The target was the pyruvoyl-dependent arginine decarboxylase from Methanobacteriales.

Target sequence: MKVAITSGSSEGPTRLNAFDNALLEAGIGDVNLIKVSSILPHGTKIVELPPLEPGSMVNCVLSYKISDTPGDLISAAIAAATSDEFGCVVENSAVNRKPEDVREKAISMVRYMMSVRGLEINELIVEETNHVVEECGAAVSALIYLD

Starting nanobody (VHH), numbered sequentially along the chain: EVQLLESGGGLVQPGGSLRLSCAASGFTFSKYGMSWVRQAPGKGPEWVSGISGSGGDTYYADSVQGRFTISRDNSKNTLYLQMNSLRAEDTAVYYCARNPGNAILVYYRSGAFVSRGQGTLVTVSS

The predicted pose of the binder on its target:
Amino acid sequence: MKVAITSGSSEGPTRLNAFDNALLEAGIGDVNLIKVSSILPHGTKIVELPPLEPGSMVNCVLSYKISDTPGDLISAAIAAATSDEFGCVVENSAVNRKPEDVREKAISMVRYMMSVRGLEINELIVEETNHVVEECGAAVSALIYLD
Amino acid sequence: EVQLLESGGGLVQPGGSLRLSCAASGFTFSKYGMSWVRQAPGKGPEWVSGISGSGGDTYYADSVQGRFTISRDNSKNTLYLQMNSLRAEDTAVYYCARNPGNAILVYYRSGAFVSRGQGTLVTVSS
């Protein structure tokens, strides 16, 4: 299995439009996203996001936050951990929290999930994006299954 | 073609300092997170530090926390590692590596390690 991690943030005239614009910035706005839970298959490799075919059905783990309150700081993070067996991925998002704390919580969550399963981490990677809302904004981070 | 060229290694006494550089070409440098990895003689690779594409977020292995500082200059396509208070245990070949996208590598023990340079040797000895 190959997976990619990507992120984006944007403004828009409505909550849906801000979210759609953030997905476009992340390179995943033209596909149908199917949310799955938290497990990476055996032998998963983290790769760069390729161009995706418009209209394709794409499995993902999605972190997002939308706000129409000007001045809100919104943040979305994905943390992924691989092992010699299988791995885990988590999302974490917040309004008006330090982006560092949002990132560190995602890291802590995935470390705990690996520990509970008795999995020794080979690679731990995190992506976080944040945005200060002007009128109506969105922040997204995602792990994309590329199979 | 992605190219990474490390420099700045050498022989230094314990307690000394060195600054490593990594010149990057063949890709849009600012869009990629970067890492420093080292490999001591007879040992497997050890992740040292990671930095986001913008340079705003940094992470360090416990073994170097407080002694090493990762930085980047996106206008010069260059990654740096400032190494202070060097110890004999820091003796290794140091490699820079490109992360997949803007993501930050927080921990690395084993796995596919793609897009790295040829390395620069740091020897800490009295």
């Amino acid at each position: 299995m190959k997976v990619a991690i990507t992120s984006g943030s944007s403004e828009g005239p409505t909550r849906l439009n801000a979210f759609d614009n953030a997905l476009l910035e992340a390179g995943i706005g033209d596909v149908n996203l199917i949310k799955v839970s938290s497990i990476l298959p055996h032998g998963t490799k983290i790769v760069e996001l390729p161009p995706l075919e418009p209209g394709s059905m794409v499995n993902c783990v999605l972190s997002y936050k939308i706000s129409d309150t000007p001045g809100d700081l919104i943040s979305a993070a994905i943390a992924a951990a691989t092992s010699d067996e299988f791995g885990c991925v988590v999302e974490n998002s917040a309004v008006n929290r330090k982006p560092e704390d949002v990132r560190e919580k995602a890291i802590s969550m995935v470390r705990y999930m690996m520990s509970v399963r008795g999995l020794e981490i080979n690679e731990l990677i995190v992506e976080e994006t944040n945005h200060v809302v002007e009128e109506c904004g969105a922040a997204v981070s995602a792990l994309i299954y590329l199979d | 073609e992605v190219q990474l060229l490390e420099s700045g290694g050498g022989l230094v006494q314990p307690g000394g300092s060195l600054r490593l550089s990594c010149a990057a070409s063949g890709f849009t440098f600012s869009k990629y997170g970067m890492s420093w990895v080292r490999q001591a003689p007879g040992k497997g690779p050890e992740w040292v530090s990671g930095i986001s594409g913008s340079g705003g977020d940094t992470y360090y292995a416990d073994s170097v926390q407080g002694r090493f500082t990762i930085s980047r200059d996106n206008s010069k396509n260059t990654l740096y590692l400032q190494m202070n208070s060097l110890r004999a245990e820091d003796t290794a070949v140091y490699y820079c590596a490109r992360n997949p996208g803007n993501a930050i590598l927080v921990y690395y023990r084993s796995g596919a390690f793609v897009s790295r340079g040829q390395g620069t040797l740091v020897t800490v000895s009295s």

All structures and effects on binding were computed, and none was tested experimentally.

The first design carried V106W in CDR3 of the binder. Val106 had packed against target Ile107, Leu124 and Val126, with its backbone hydrogen-bonded to that of Leu124. The variant's predicted affinity for the target decreased, and the starting sequence remained the working design. The complex could not be modeled reliably, but the indole was probably too bulky for this hydrophobic patch.

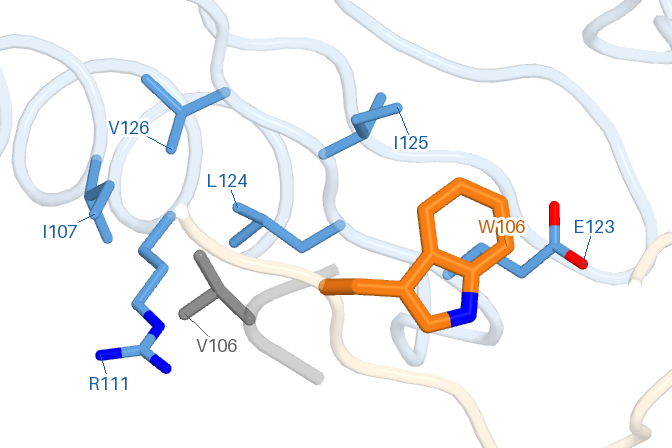
V106W is shown with target Ile107, Leu124 and Val126, with the old side chain in gray, the new one in orange and target residues in blue. Dashes in these pictures mark polar contacts in a single prediction; a bond that most other predictions lack is treated as absent in the text.

R109P replaced a CDR3 arginine that formed a salt bridge with target Glu120 and hydrogen bonds with Ile121 and Asn122, including a backbone pairing with the latter. Following this change, predicted binding was greatly reduced, and no dependable binding mode emerged. Proline lacks both the positive charge and a backbone NH, and either loss could have contributed.

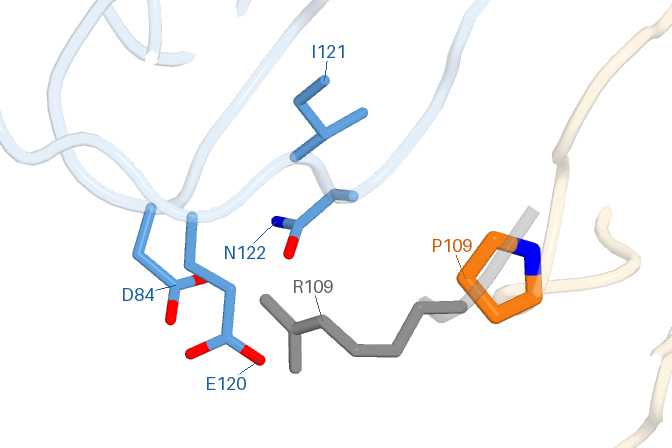
R109P is shown with target Asp84, Glu120, Ile121 and Asn122.

I104W altered a CDR3 residue whose contact was a main-chain hydrogen bond to Val126, in a strand of the target. With this change, computed affinity fell. The binder's placement became uncertain, possibly because a large ring was hard to accommodate where the two backbones met.

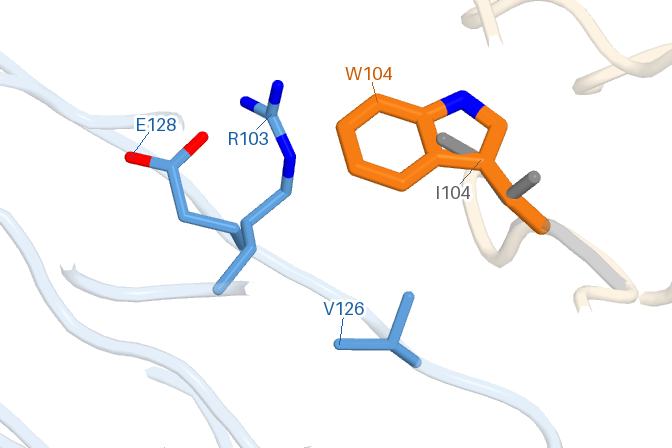
I104W is shown with target Arg103, Val126 and Glu128.

Y107G removed a CDR3 side chain that rested against target Ile121 and Asn122, at a position whose backbone paired with target Leu124. Modeled binding suffered, and the new contacts could not be assigned with confidence. Glycine presumably gave up the ring's packing and made the paired segment more flexible.

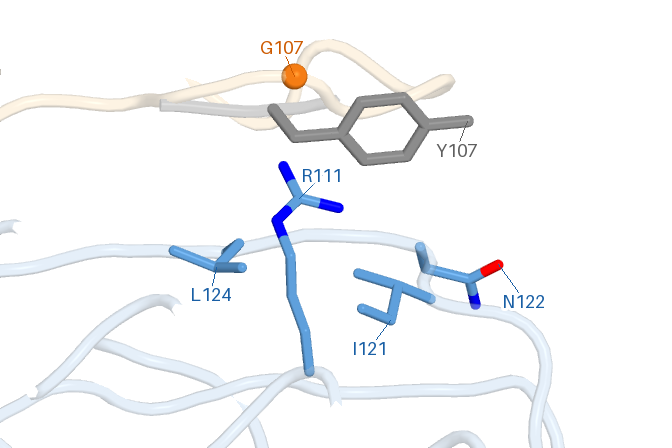
Y107G is shown with target Ile121, Asn122 and Leu124.

R98L, at the base of CDR3, replaced the arginine that formed a salt bridge with Glu48 in a target loop. The change was expected to weaken the complex substantially. No reliable arrangement of the chains was obtained, but leucine cannot pair with a carboxylate, which suggested that the salt bridge was an important anchor.

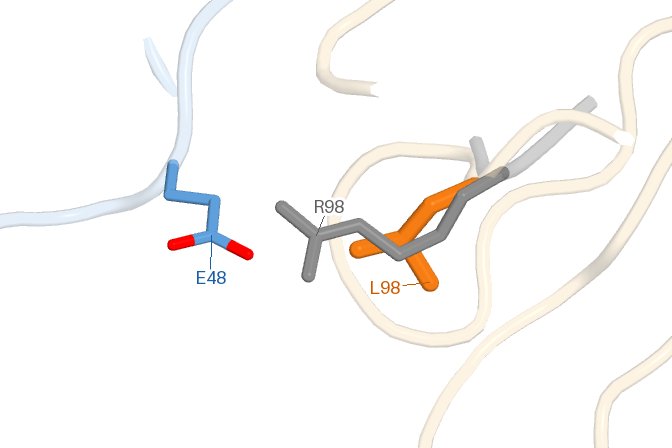
R98L is shown with target Glu48.

N102Y placed an aromatic ring in CDR3 where Asn102 had only grazed target Glu127. The variant's predicted affinity decreased sharply, and its bound geometry was unresolved. So marginal an original contact did not explain the loss, although asparagine may have supported a loop shape that tyrosine could not.

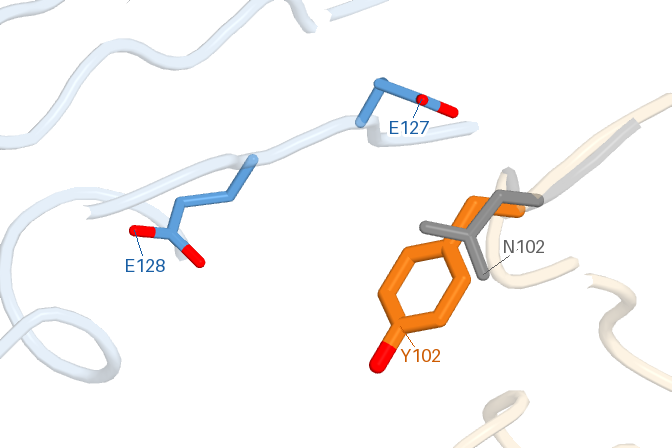
N102Y is shown with target Glu127 and Glu128.

R109L put a branched hydrophobic residue in place of the binder arginine that engaged target Glu120, Ile121 and Asn122. Following the change, computed binding was reduced, and the binder had no well-defined position on the target. Unlike proline, leucine retains the backbone NH, so the result pointed to a contribution from the arginine side chain itself.

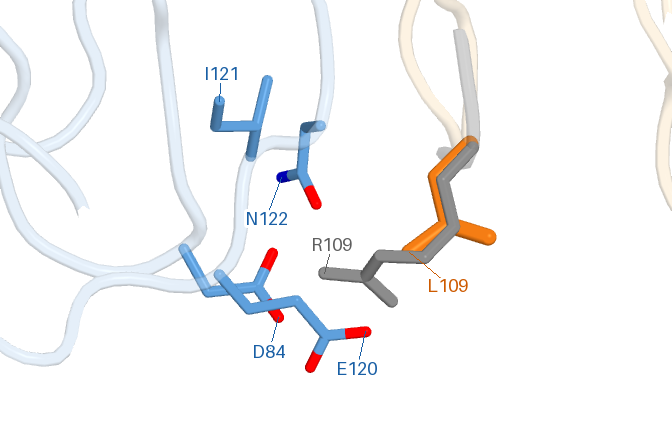
R109L is shown with target Asp84, Glu120, Ile121 and Asn122.

R109M exchanged the same arginine, the partner of target Glu120, for a long, flexible, neutral residue. With this change, predicted affinity fell, and the model gave no trustworthy interface. Length and flexibility apparently could not substitute for a charged hydrogen-bond donor beside this acidic loop.

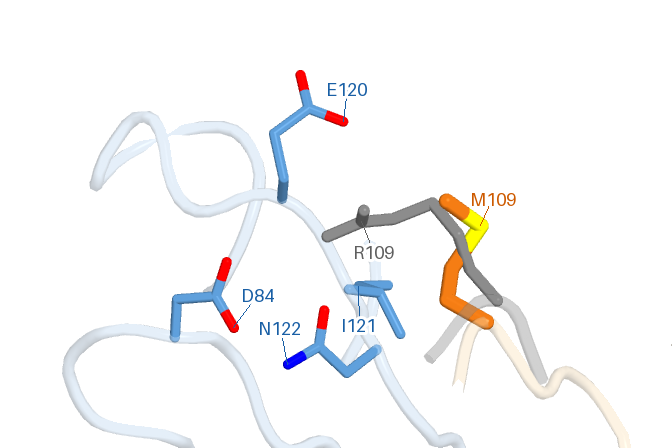
R109M is shown with target Asp84, Glu120, Ile121 and Asn122.

V106L added one carbon to the binder side chain lying against target Ile107, Leu124 and Val126. Modeled binding was essentially unaffected, and the change was not carried forward. Leu106 kept the same packing partners and the backbone bond to Leu124, while binder Leu105 lost its contact with target Glu123. The patch seemed to tolerate a slightly larger aliphatic group without rewarding it.

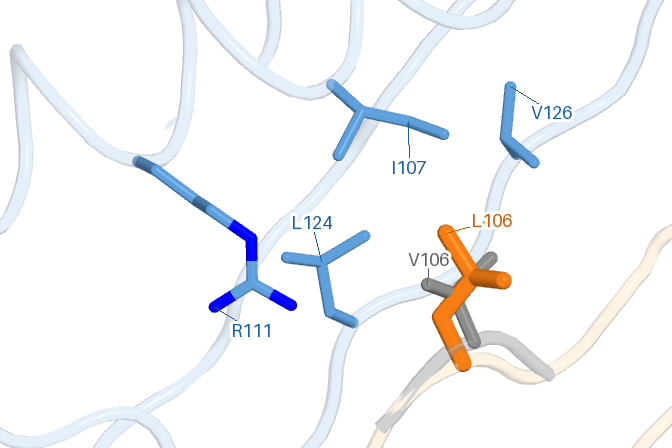
V106L is shown with target Ile107, Arg111, Leu124 and Val126.

N102F introduced phenylalanine at the binder asparagine that lightly brushed target Glu127. The change was expected to weaken the complex, and the starting sequence was still the working design. No convincing bound structure was available to explain the result. Since tyrosine had also been unfavorable, a bulky ring or the loss of asparagine was a likelier cause than the tyrosine hydroxyl alone.

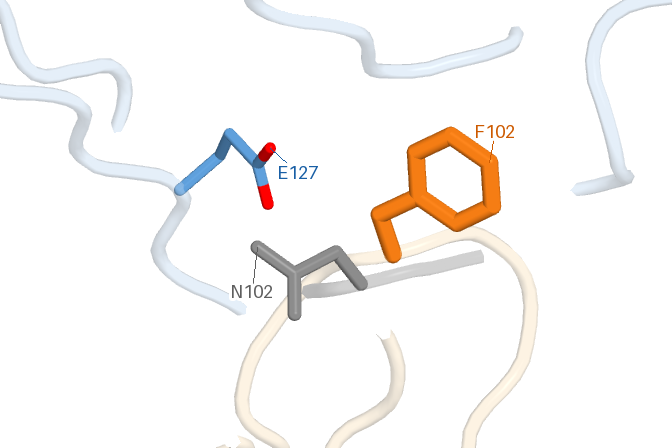
N102F is shown with target Glu127.

L105Y replaced a CDR3 leucine that packed against target Glu123. The variant's predicted affinity increased greatly, and it became the working design. Tyr105 contacted both Glu123 and Ile125 of the target, although binder Arg109 lost its hydrogen bond to the backbone of target Ile121. Residues two apart on a strand project from the same face, and the broad ring probably covered this pair better than leucine could.

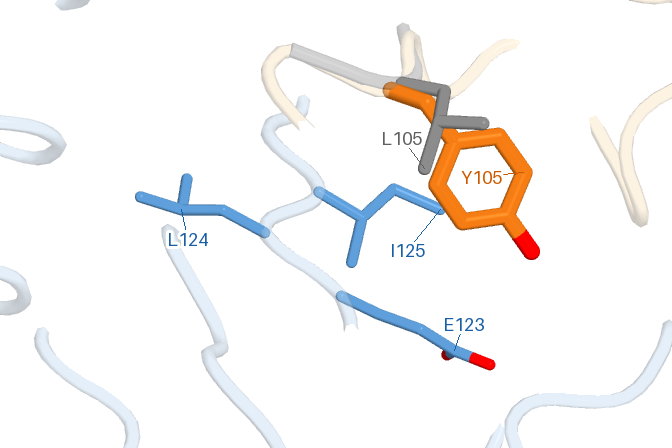
L105Y is shown with target Glu123, Leu124 and Ile125.

Y105K substituted lysine for the new tyrosine spanning target Glu123 and Ile125. Following this change, predicted binding was strongly reduced, so Tyr105 was retained. Lys105 touched both residues and even formed a salt bridge with Glu123. A flexible chain may have packed less effectively than a flat ring, and surface ion pairs often yield little net gain because both charges must shed water.

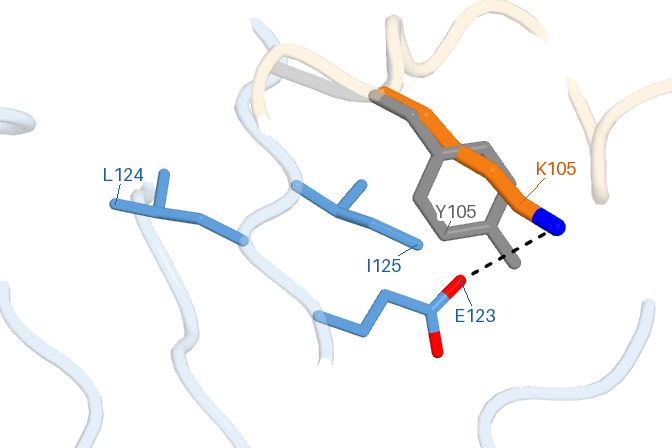
Y105K is shown with target Glu123, Leu124 and Ile125.

I104V shortened the binder side chain at the position whose backbone paired with target Val126. With this change, computed affinity rose markedly, and I104V joined L105Y in the working design. Val104 kept the backbone bond, while binder Tyr59 in CDR2 lost packing against target Arg103 and Glu104. These contacts did not account for the gain. Valine may have preserved the strand preference of a β-branched residue while fitting more easily, which would also agree with the result for tryptophan.

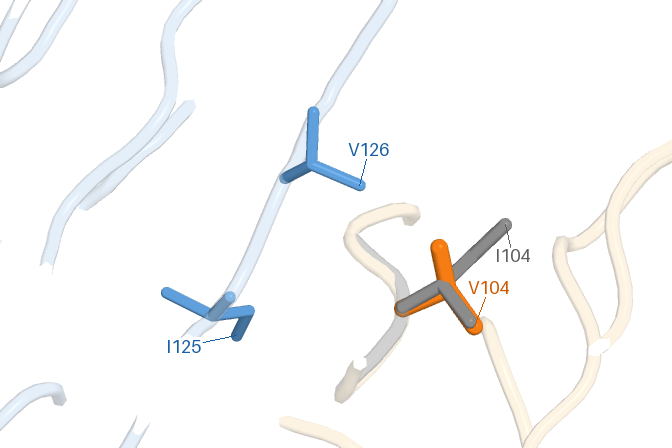
I104V is shown with target Ile125 and Val126.

Y105F removed the hydroxyl from the binder tyrosine that lay across target Glu123 and Ile125. Modeled binding suffered, and the working design kept tyrosine. Phe105 still packed against Ile125 but no longer against Glu123. Together with the leucine and lysine variants, this suggested that the site preferred an aromatic ring with a polar tip, able to meet both a hydrophobic and an acidic neighbor.

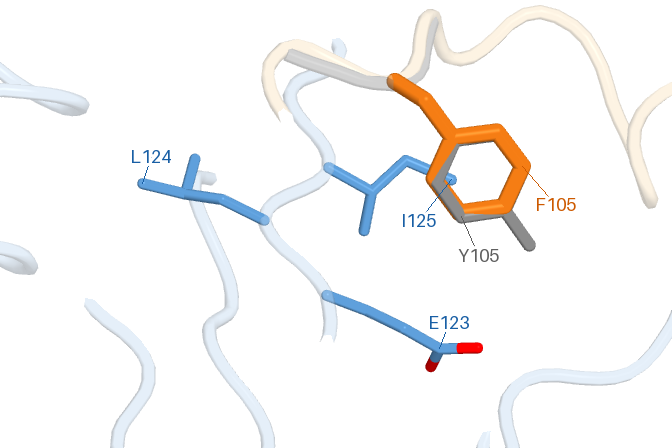
Y105F is shown with target Glu123, Leu124 and Ile125.

Y32L, in CDR1, replaced a tyrosine that both packed against target Glu48 and hydrogen-bonded to it. The change was expected to weaken the complex considerably and was not kept. Leu32 made no persistent contact with the target. Elsewhere, binder Pro100 gained packing against target Ile125, and binder Tyr108 lost a hydrogen bond to target Glu123. Leucine probably lacked the reach and the hydrogen-bond donor needed to hold Glu48.

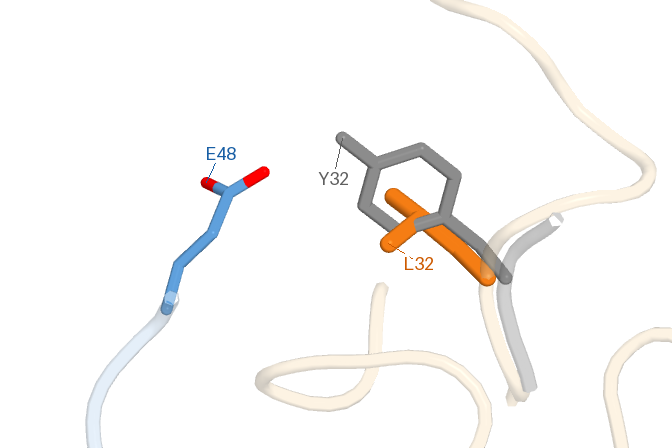
Y32L is shown with target Glu48.

Y107E introduced a carboxylate where binder Tyr107 lay against target Ile121 and Asn122 and paired with the Leu124 backbone. The variant's predicted affinity decreased steeply, and the binder could not be placed with confidence. As with glycine, loss of the ring's packing was a plausible cause, perhaps compounded by placing a charge against hydrophobic Ile121 in an already acidic region.

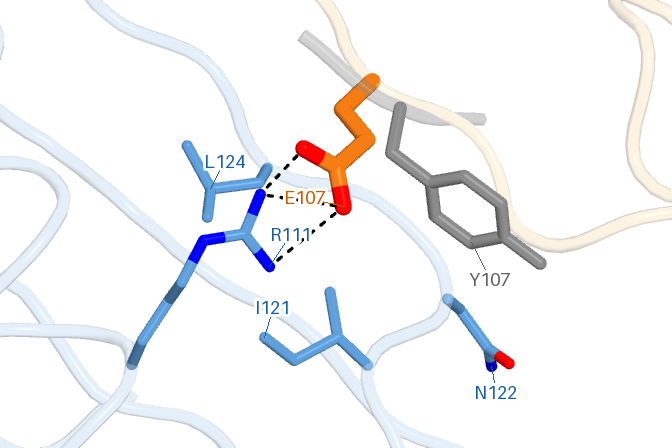
Y107E is shown with target Arg111, Ile121, Asn122 and Leu124.

The best design overall combined I104V and L105Y and was predicted to bind far better than the starting nanobody. Its interface was modeled with confidence.

Final sequence: EVQLLESGGGLVQPGGSLRLSCAASGFTFSKYGMSWVRQAPGKGPEWVSGISGSGGDTYYADSVQGRFTISRDNSKNTLYLQMNSLRAEDTAVYYCARNPGNAVYVYYRSGAFVSRGQGTLVTVSS

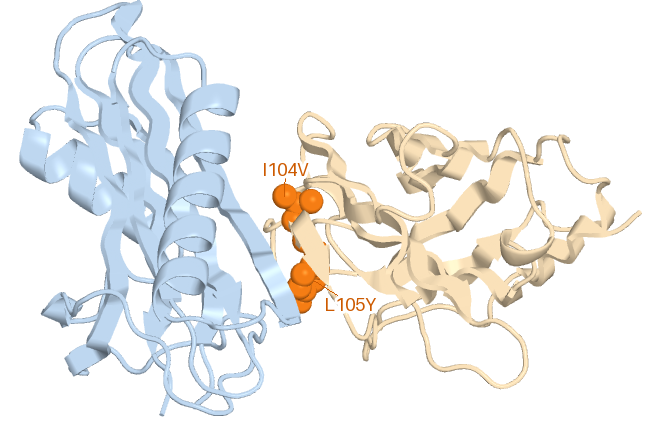
The final complex is shown with the target in pale blue, the binder in pale orange and the side chains changed by I104V and L105Y as orange spheres.

Taken together, the predictions favored a binder whose CDR3 ran alongside the target strand from Asn122 to Val126, with backbone hydrogen bonds from binder positions 104, 106, 107 and 109. Along this segment, they favored a compact valine at 104, tyrosine at 105 across target Glu123 and Ile125, valine or leucine at 106 against target Ile107, Leu124 and Val126, and tyrosine at 107 against target Ile121 and Asn122. Acidic target loops were best met by charged or hydrogen-bonding side chains: binder Arg109 paired with Asp84 and Glu120 in the final model, while binder Arg98 and Tyr32 held Glu48. Binder Asp57 and Tyr59 also contacted the target helix bearing Arg103, and binder Pro100, Ala103 and Tyr108 added packing, but these positions were not varied.

The predictions disfavored tryptophan at binder positions 104 and 106, tyrosine or phenylalanine at 102, neutral replacements for Arg98 or Arg109 (especially proline at 109), and loss of the tyrosines at 32, 105 and 107. Positive charge was not favored beside every acidic target residue, since tyrosine at 105 was strongly preferred to a lysine that formed a salt bridge.